Stepwise changes to a two-helix minibinder against EspC, and what each one does at the interface

The target is the excreted virulence factor EspC (Type VII ESX diderm) from Micromonosporaceae, and the binder is a 69-residue minibinder.

Target sequence: MTSEGMRVDPDALMASGDRIISAAQRIRGELVAFQSQLAAFGQPWGNDDLGSLIGEVYHAIYELAVDCYTENTGEIDEVGATTRVMAVNYLDTEESNTDMSQVYRDALGG

Starting binder sequence: MIEKLKKQQEVKYSLESVMYNLLAIMKILKGGKDEAIDTLMKETKKLMKETKEIYKELDELEKIINSSN

Co-folded model of the target and the binder:
């Protein structure tokens, strides 16, 4: 009744899942690029006592960031994948209920 | 799924905080012309942007699901 107009849109759900998976992949790619560039630059903070101290603090925070992003993007990947499964299930139900004559016509060759 | 999405939104603040600290450290070091520091700041800002974007997508997913209830 009141909730009937709140039906999930399967196409929007599929597109959302796709965008989430793509965004997680982009973040992982950016993490790899960031790690590679940091390694390539060596000690941009300098080799003096202050620079070495800042470098140690930076690397500690950096390692925390990498760990958090790696674990979190994995969880977000699962959200995206689950979202796509939900959309497929809705679309399969909709196809089954909405157009049985089209399925029959396709079986006859067209 | 809604509770998982809400928990993910809480993690966003931690990720943004960590990245902001990395950016702040690079700003302290920046003499304005160091290529390595400029590049690392650019990459840090890009990760912060991508973080905002993925959490926007999670927010949109939550809205799609909540429109059903």

Everything below rests on computed models: the complexes are predicted structures, and the effect of each change on binding is judged from those predictions, with nothing measured in a lab.

The first step makes two replacements, L22A in the middle of the binder's helix 1 and A36F at the start of its helix 2. The double variant's affinity for the target is estimated to be lower than that of the starting design, so neither change is kept. L22 sits against the target's Y58, I61 and Y62, while A22 makes only faint contact with I54 and Y58. F36 still rests on the target's F41, as A36 did. The binder also shifts in its pose, and Q8 loses a hydrogen bond to E75. A likely reason is that alanine is too small to cover the greasy, aromatic surface that leucine covers, though the two changes were not tested apart.

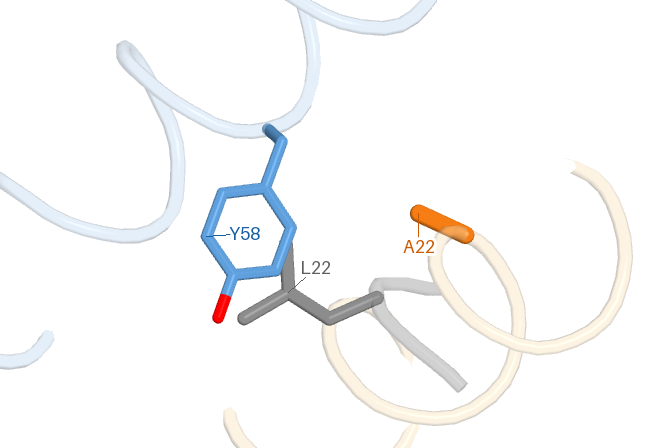
L22A beside the target's Y58, with the old side chain in gray, the new one in orange and the target's residues in blue, the old binder being laid onto the new pose. Only one of the repeated predictions is pictured each time, with dashes for its possible hydrogen bonds; only those that persist from model to model count as bonds in the text.

The second step pairs M1F, at the binder's N-terminus, with L58V, in the second half of helix 2. With M1F and L58V, the binder likely ranks far below the current lead, which is still the starting design. F1 trades M1's contact with the target's T82 for contacts with V79 and L108. L58 touches I20 and I76, and V58 has no steady contact at all. The pose moves again, and V11 and L15 lose their contacts with N72 and C68. Valine's shorter side chain may leave a gap in the helix 2 contact, but the shift of the whole binder makes that hard to separate from the change at position 1.

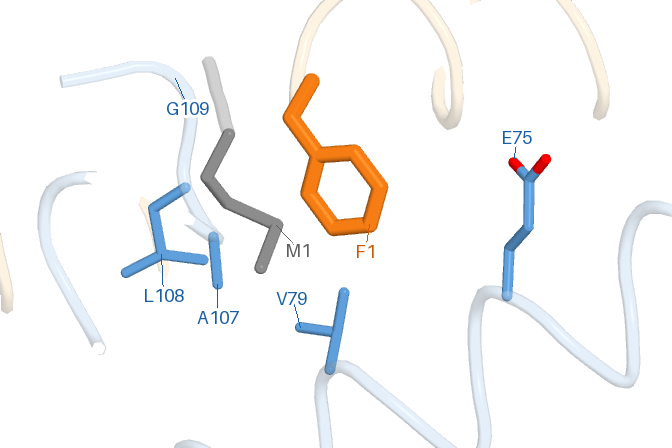
M1F near the target's E75, V79, A107, L108 and G109, with the old binder laid onto the new pose.

Next come L47M, near the middle of helix 2, and E57N, further along the same helix. The interaction made by this variant is predicted to lose a great deal of strength against the current lead. In the lead, L47 lies against the target's E30 and L31, and E57 forms a salt bridge with R19. The model does not settle on a reliable placement for the variant, so there are no new contacts to compare. Asparagine has no charge to offer R19, which may contribute, but the prediction can't say which replacement does the damage.

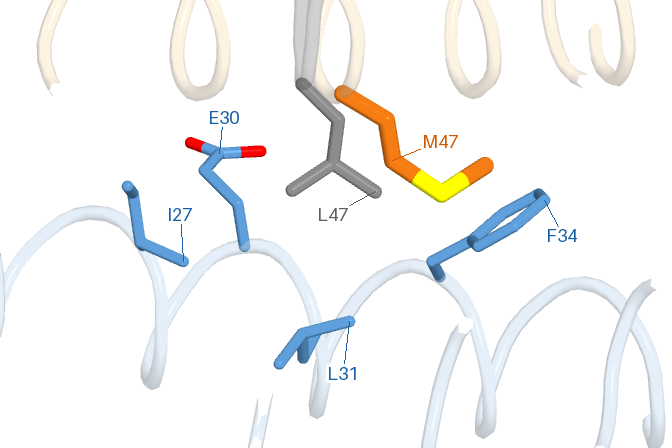
L47M near the target's I27, E30, L31 and F34, with the variant laid onto the earlier design's pose.

The fourth step combines E53Y with L61M, both in helix 2. The variant's affinity for the target is estimated to be far lower than that of the current lead. E53 has no steady contact with the target to begin with, whereas L61 rests on I20 and T83. Once more the predicted placement is too uncertain to read contacts from. Methionine is about as greasy as leucine, so simple polarity doesn't account for the drop, and the contacts leave it unexplained.

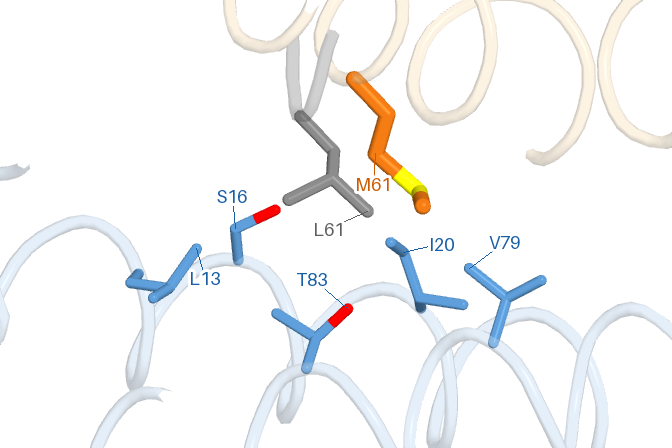
L61M near the target's L13, S16, I20, V79 and T83, with the variant laid onto the earlier design's pose.

The fifth step returns to helix 1 with K4M, near its start, and L22V, in its middle. With K4M and L22V, the binder likely ranks far below the current lead. K4 touches the target's V79, and M4 touches nothing steadily. V22 keeps Y58 but gives up I61 and Y62. The pose shifts, and M1, V11 and L15 lose contacts while L5 and K12 pick some up. As with alanine in the first step, a side chain smaller than leucine at position 22 covers less of this patch, which may be part of the cost.

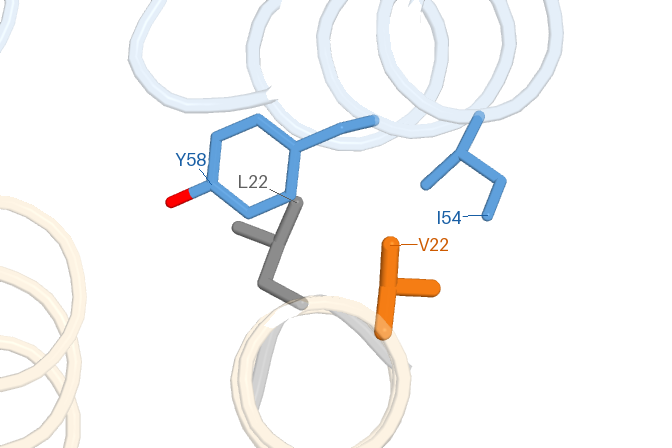
L22V near the target's I54 and Y58, with the old binder laid onto the new pose.

The sixth step places A36D at the start of helix 2 and E50V near its middle. The predicted interaction loses strength against the current lead. D36 still touches F41, although L40 nearby loses its contact with F34. At position 50, glutamate forms a salt bridge with the target's R26 and also touches I27. V50 keeps I27 and gains E30, but it cannot pair with R26. Losing that charge pair is a plausible reason for the drop, with A36D as a possible contributor, since an acid gains nothing obvious from lying on a phenylalanine.

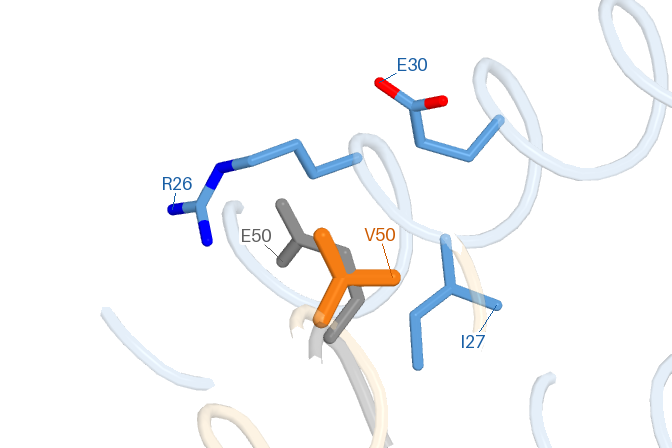
E50V near the target's R26, I27 and E30.

The seventh step changes two neighbors in the second half of helix 2, I54T and Y55N. The variant's affinity for the target is estimated to be higher than that of the current lead, so both replacements are carried forward. The local contacts alone wouldn't suggest this. I54 reaches A23, A24, I27 and I76, while T54 keeps only I76. Y55 has a faint contact with I76, and N55 has none that lasts. The binder shifts, however, and its N-terminus gains: M1 now reaches E78 and L108, and I2 forms a backbone-to-backbone hydrogen bond with L108. The new contacts there may outweigh the ones given up, but the model does not show which replacement is responsible.

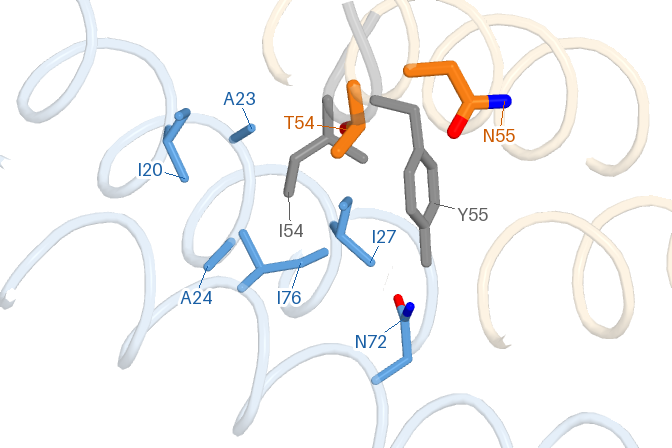
I54T and Y55N near the target's I20, A23, A24, I27, N72 and I76.

From this new lead, the eighth step tries A36K and T54S, both in helix 2. With A36K and T54S, the binder likely ranks far below the current lead. A36 touches F41 and T54 touches I76, but the variant's placement is too uncertain to say what K36 and S54 do. A lysine's charge is a poor match for a greasy phenylalanine, and serine lacks threonine's methyl group. Either could matter, and the prediction doesn't choose between them.

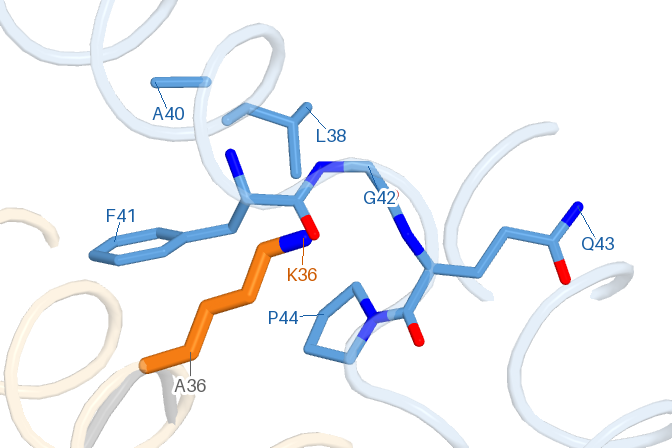
A36K near the target's L38, A40, F41, G42, Q43 and P44, with the variant laid onto the earlier design's pose.

The ninth step makes the replacements M19I, in the middle of helix 1, and E57W, in helix 2. The predicted interaction loses much of its strength against the current lead. M19 spans Y58, I61, Y62 and A65, and I19 holds only Y58 and I61. W57 still touches R19 but no longer forms a salt bridge with it, although the binder's E60 picks up a salt bridge to the same arginine. Isoleucine's shorter reach at position 19 may be part of the problem, but the share due to the bulky tryptophan is unknown.

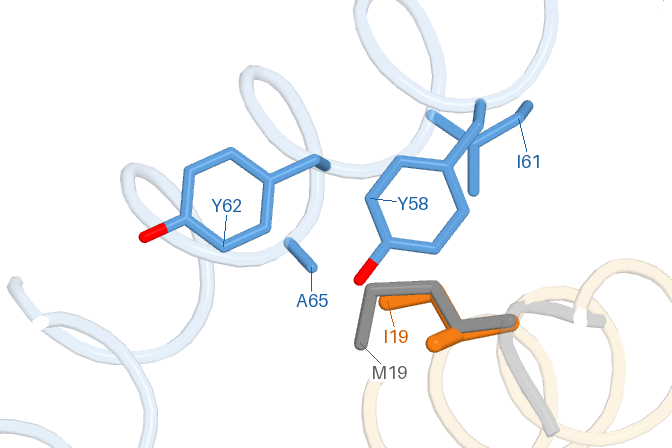
M19I near the target's Y58, I61, Y62 and A65.

The tenth step introduces two tyrosines, K12Y in helix 1 and L40Y in helix 2. The variant's affinity for the target is estimated to be lower than that of the current lead. K12 lies along C68, Y69 and N72 and forms a hydrogen bond with N72. Y12 loses N72 and gains A65, although Q8 now bonds to N72 instead. Y40 exchanges L40's contact with F34 for one with P44. At the N-terminus, I2 loses its hydrogen bond to L108. Contacts are exchanged more than lost, so they don't give a clear reason.

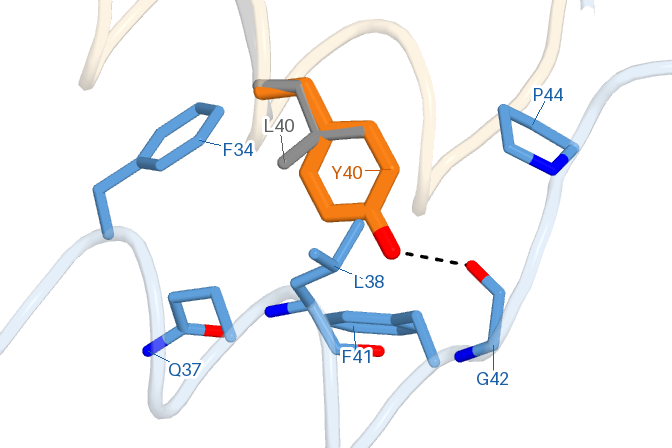
L40Y near the target's F34, Q37, L38, F41, G42 and P44.

The eleventh step changes two adjacent residues in helix 2, K46R and L47M. With K46R and L47M, the binder likely ranks below the current lead. Position 46 hardly changes, since both lysine and arginine only graze the target's E30. L47 touches E30, F34 and Y69, and M47 keeps F34 and Y69 but drops E30. K12 also loses its contact with N72. These are small differences, and they explain the result only weakly.

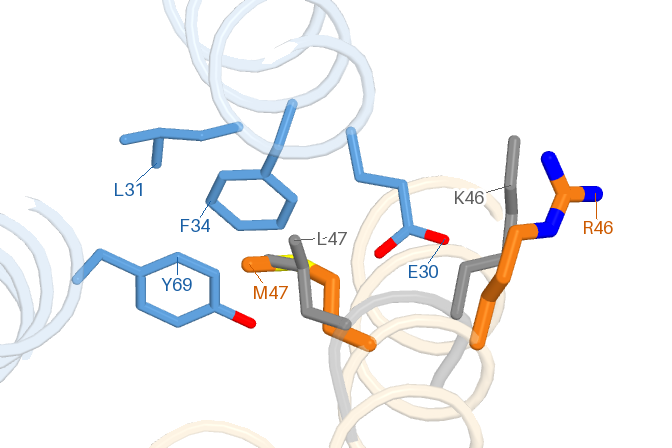
L47M and K46R near the target's E30, L31, F34 and Y69.

The twelfth step alters helix 1 twice, with E16K and M26L. The predicted interaction loses a great deal of strength against the current lead. E16 forms a hydrogen bond with the target's Y69, and K16 only touches that residue. L26 keeps W45 and I54 but loses G51. The N-terminal contacts made by M1 and I2 weaken as well. The lost hydrogen bond is one reasonable suspect, though M26L cannot be cleared.

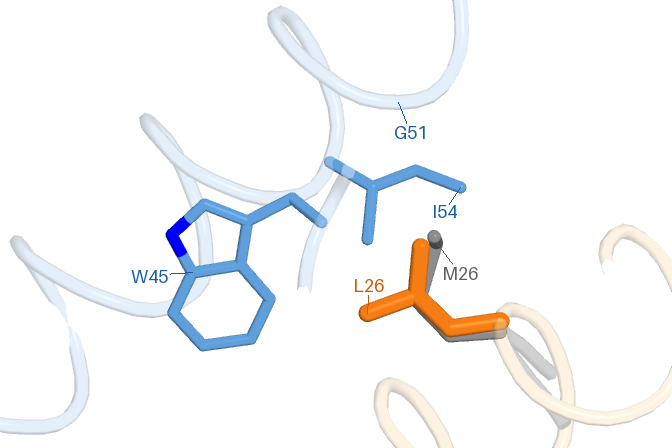
M26L near the target's W45, G51 and I54.

The thirteenth step pairs L23I, in helix 1, with E57Y, in helix 2. The variant's affinity for the target is estimated to be close to that of the current lead, so the lead is left unchanged. I23 keeps the contacts with W45 and Y58 that L23 makes. Y57 gives up the salt bridge with R19 but touches R19 and A23, while the binder's E60 forms a salt bridge with R19. That substitute charge pair may help offset the loss, although it also appeared with E57W, where the result was poor.

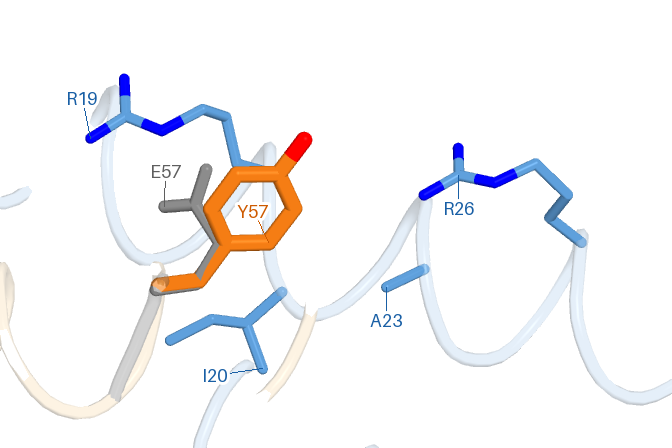
E57Y near the target's R19, I20, A23 and R26.

The fourteenth step makes the replacements E16I, in helix 1, and L47V, in helix 2. With E16I and L47V, the binder likely ranks far below the current lead. I16 still touches Y69 but cannot make the side-chain hydrogen bond that E16 does. V47 keeps E30 and Y69 but loses F34, and M1 loses its contacts with E78, T82 and L108. The polar link to Y69 is missing here as it was with E16K, which makes it a likely factor but not a proven one.

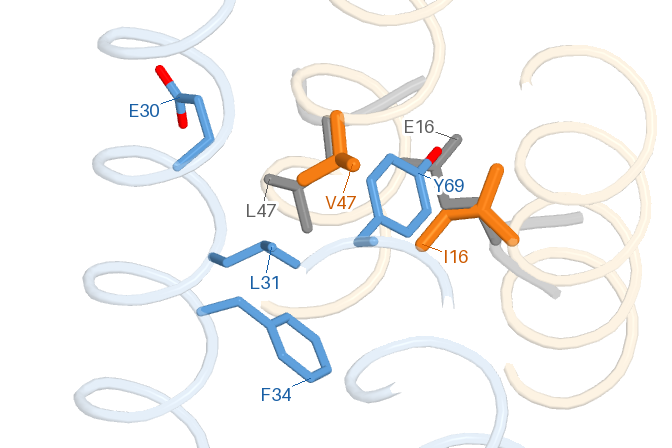
L47V and E16I near the target's E30, L31, F34 and Y69.

The fifteenth step combines Q8N, in helix 1, with L61E, near the end of helix 2. The predicted interaction keeps roughly the strength of the current lead, and neither change is adopted. N8 loses Q8's contact with E75, but its backbone forms a hydrogen bond with N72. E61 swaps L61's contacts with I20 and T83 for a hydrogen bond to S16, a salt bridge with R19 and contacts with S16, R19 and I20. An acid near an arginine is a sensible charge match, which may make up for the lost greasy contact. The N-terminus loses several contacts here too, so that loss alone need not sink a design.

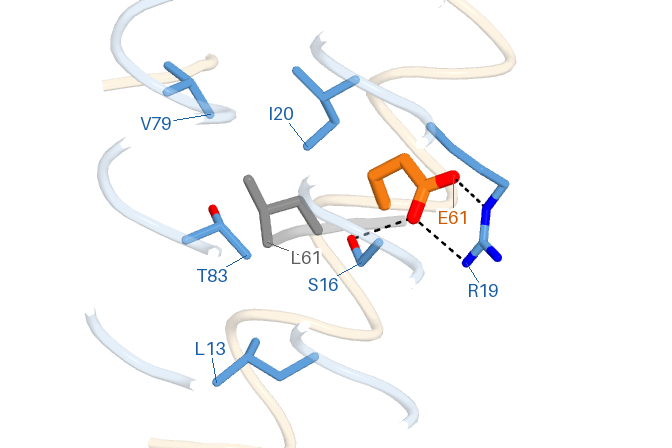
L61E near the target's L13, S16, R19, I20, V79 and T83.

The sixteenth step places L23K and I25M close together in helix 1. The variant's affinity for the target is estimated to be far lower than that of the current lead. K23 loses steady contact with W45 and Y58, while M25 gains I54 and V57, which I25 hardly reaches. Since position 25 gains contacts, the likelier culprit is the charged lysine facing two aromatic residues, though the pair was only tried together.

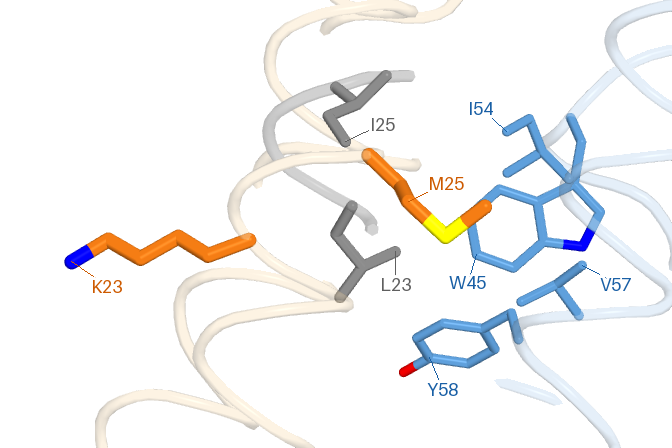
I25M and L23K near the target's W45, I54, V57 and Y58.

The seventeenth step makes L15Y and L23M, both in helix 1. With L15Y and L23M, the binder likely ranks above the current lead, and both replacements are carried forward. L15 touches L64, A65 and C68, and Y15 keeps all three while adding I61. M23 holds W45 and Y58 just as L23 does. M19 gains F34 but loses I61 and A65, and K30 now touches W45. Tyrosine's larger aromatic ring may cover more of the greasy patch, but the share owed to M23 is not separated out.

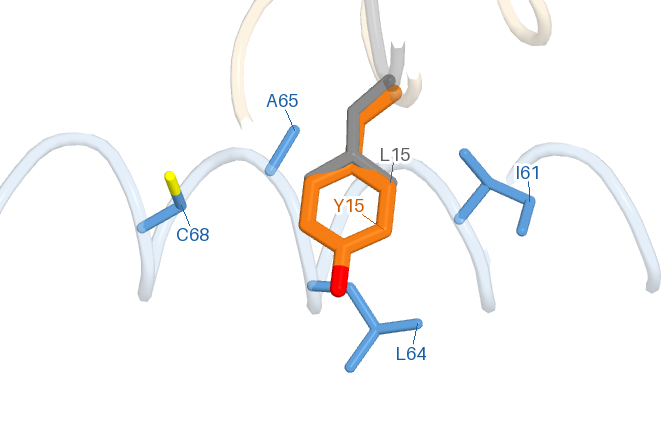
L15Y near the target's I61, L64, A65 and C68.

That last variant is the best design overall, and it is predicted to bind far better than the starting one. It carries four replacements: L15Y, L23M, I54T and Y55N.

Final binder sequence: MIEKLKKQQEVKYSYESVMYNLMAIMKILKGGKDEAIDTLMKETKKLMKETKETNKELDELEKIINSSN

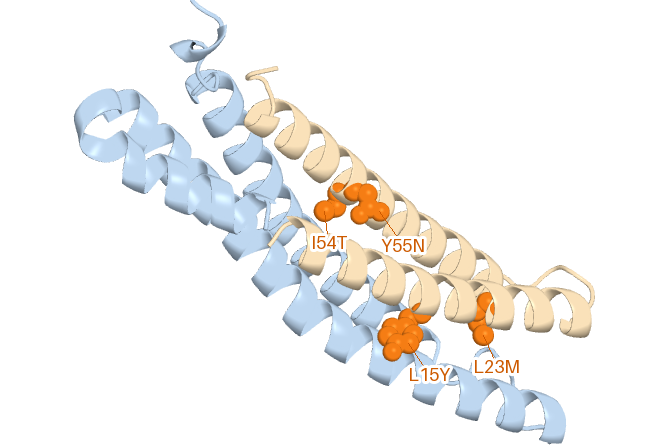
The whole final complex, with the target in pale blue, the binder in pale orange and the side chains that differ from the start shown as orange spheres.

Taken together, the predictions favor a binder that lays a greasy helix 1 along this target and supports it with a few well-placed charges. Positions 15, 19, 22, 23 and 26 meet a surface that includes W45, I54, Y58, I61, A65 and C68, and they call for sizable uncharged side chains. Tyrosine suits 15 and methionine suits 23, at least as a pair. Cutting L22 down to alanine or valine goes with a weaker prediction both times, and so does putting lysine at 23. E16 is worth keeping for its hydrogen bond to Y69, since both variants that lose it fall far behind.

On helix 2, L40 and L47 cover F34 and its surroundings, and every replacement tried at either position comes with a loss. A36 sits on F41, where phenylalanine, aspartate and lysine all appear in weaker variants. E50 pairs with R26, and that charge looks worth keeping. Positions 57 and 61 seem more forgiving: tyrosine at 57 and glutamate at 61 each hold level, while tryptophan or asparagine at 57 and methionine at 61 appear in much weaker variants. At 54, the smaller, more polar threonine does better than isoleucine when paired with Y55N, a reminder that more local contact isn't always better. At the N-terminus, M1 and I2 add useful contacts around L108, though one variant holds level without most of them. Every step changed two residues at once, so these are leanings to test one replacement at a time.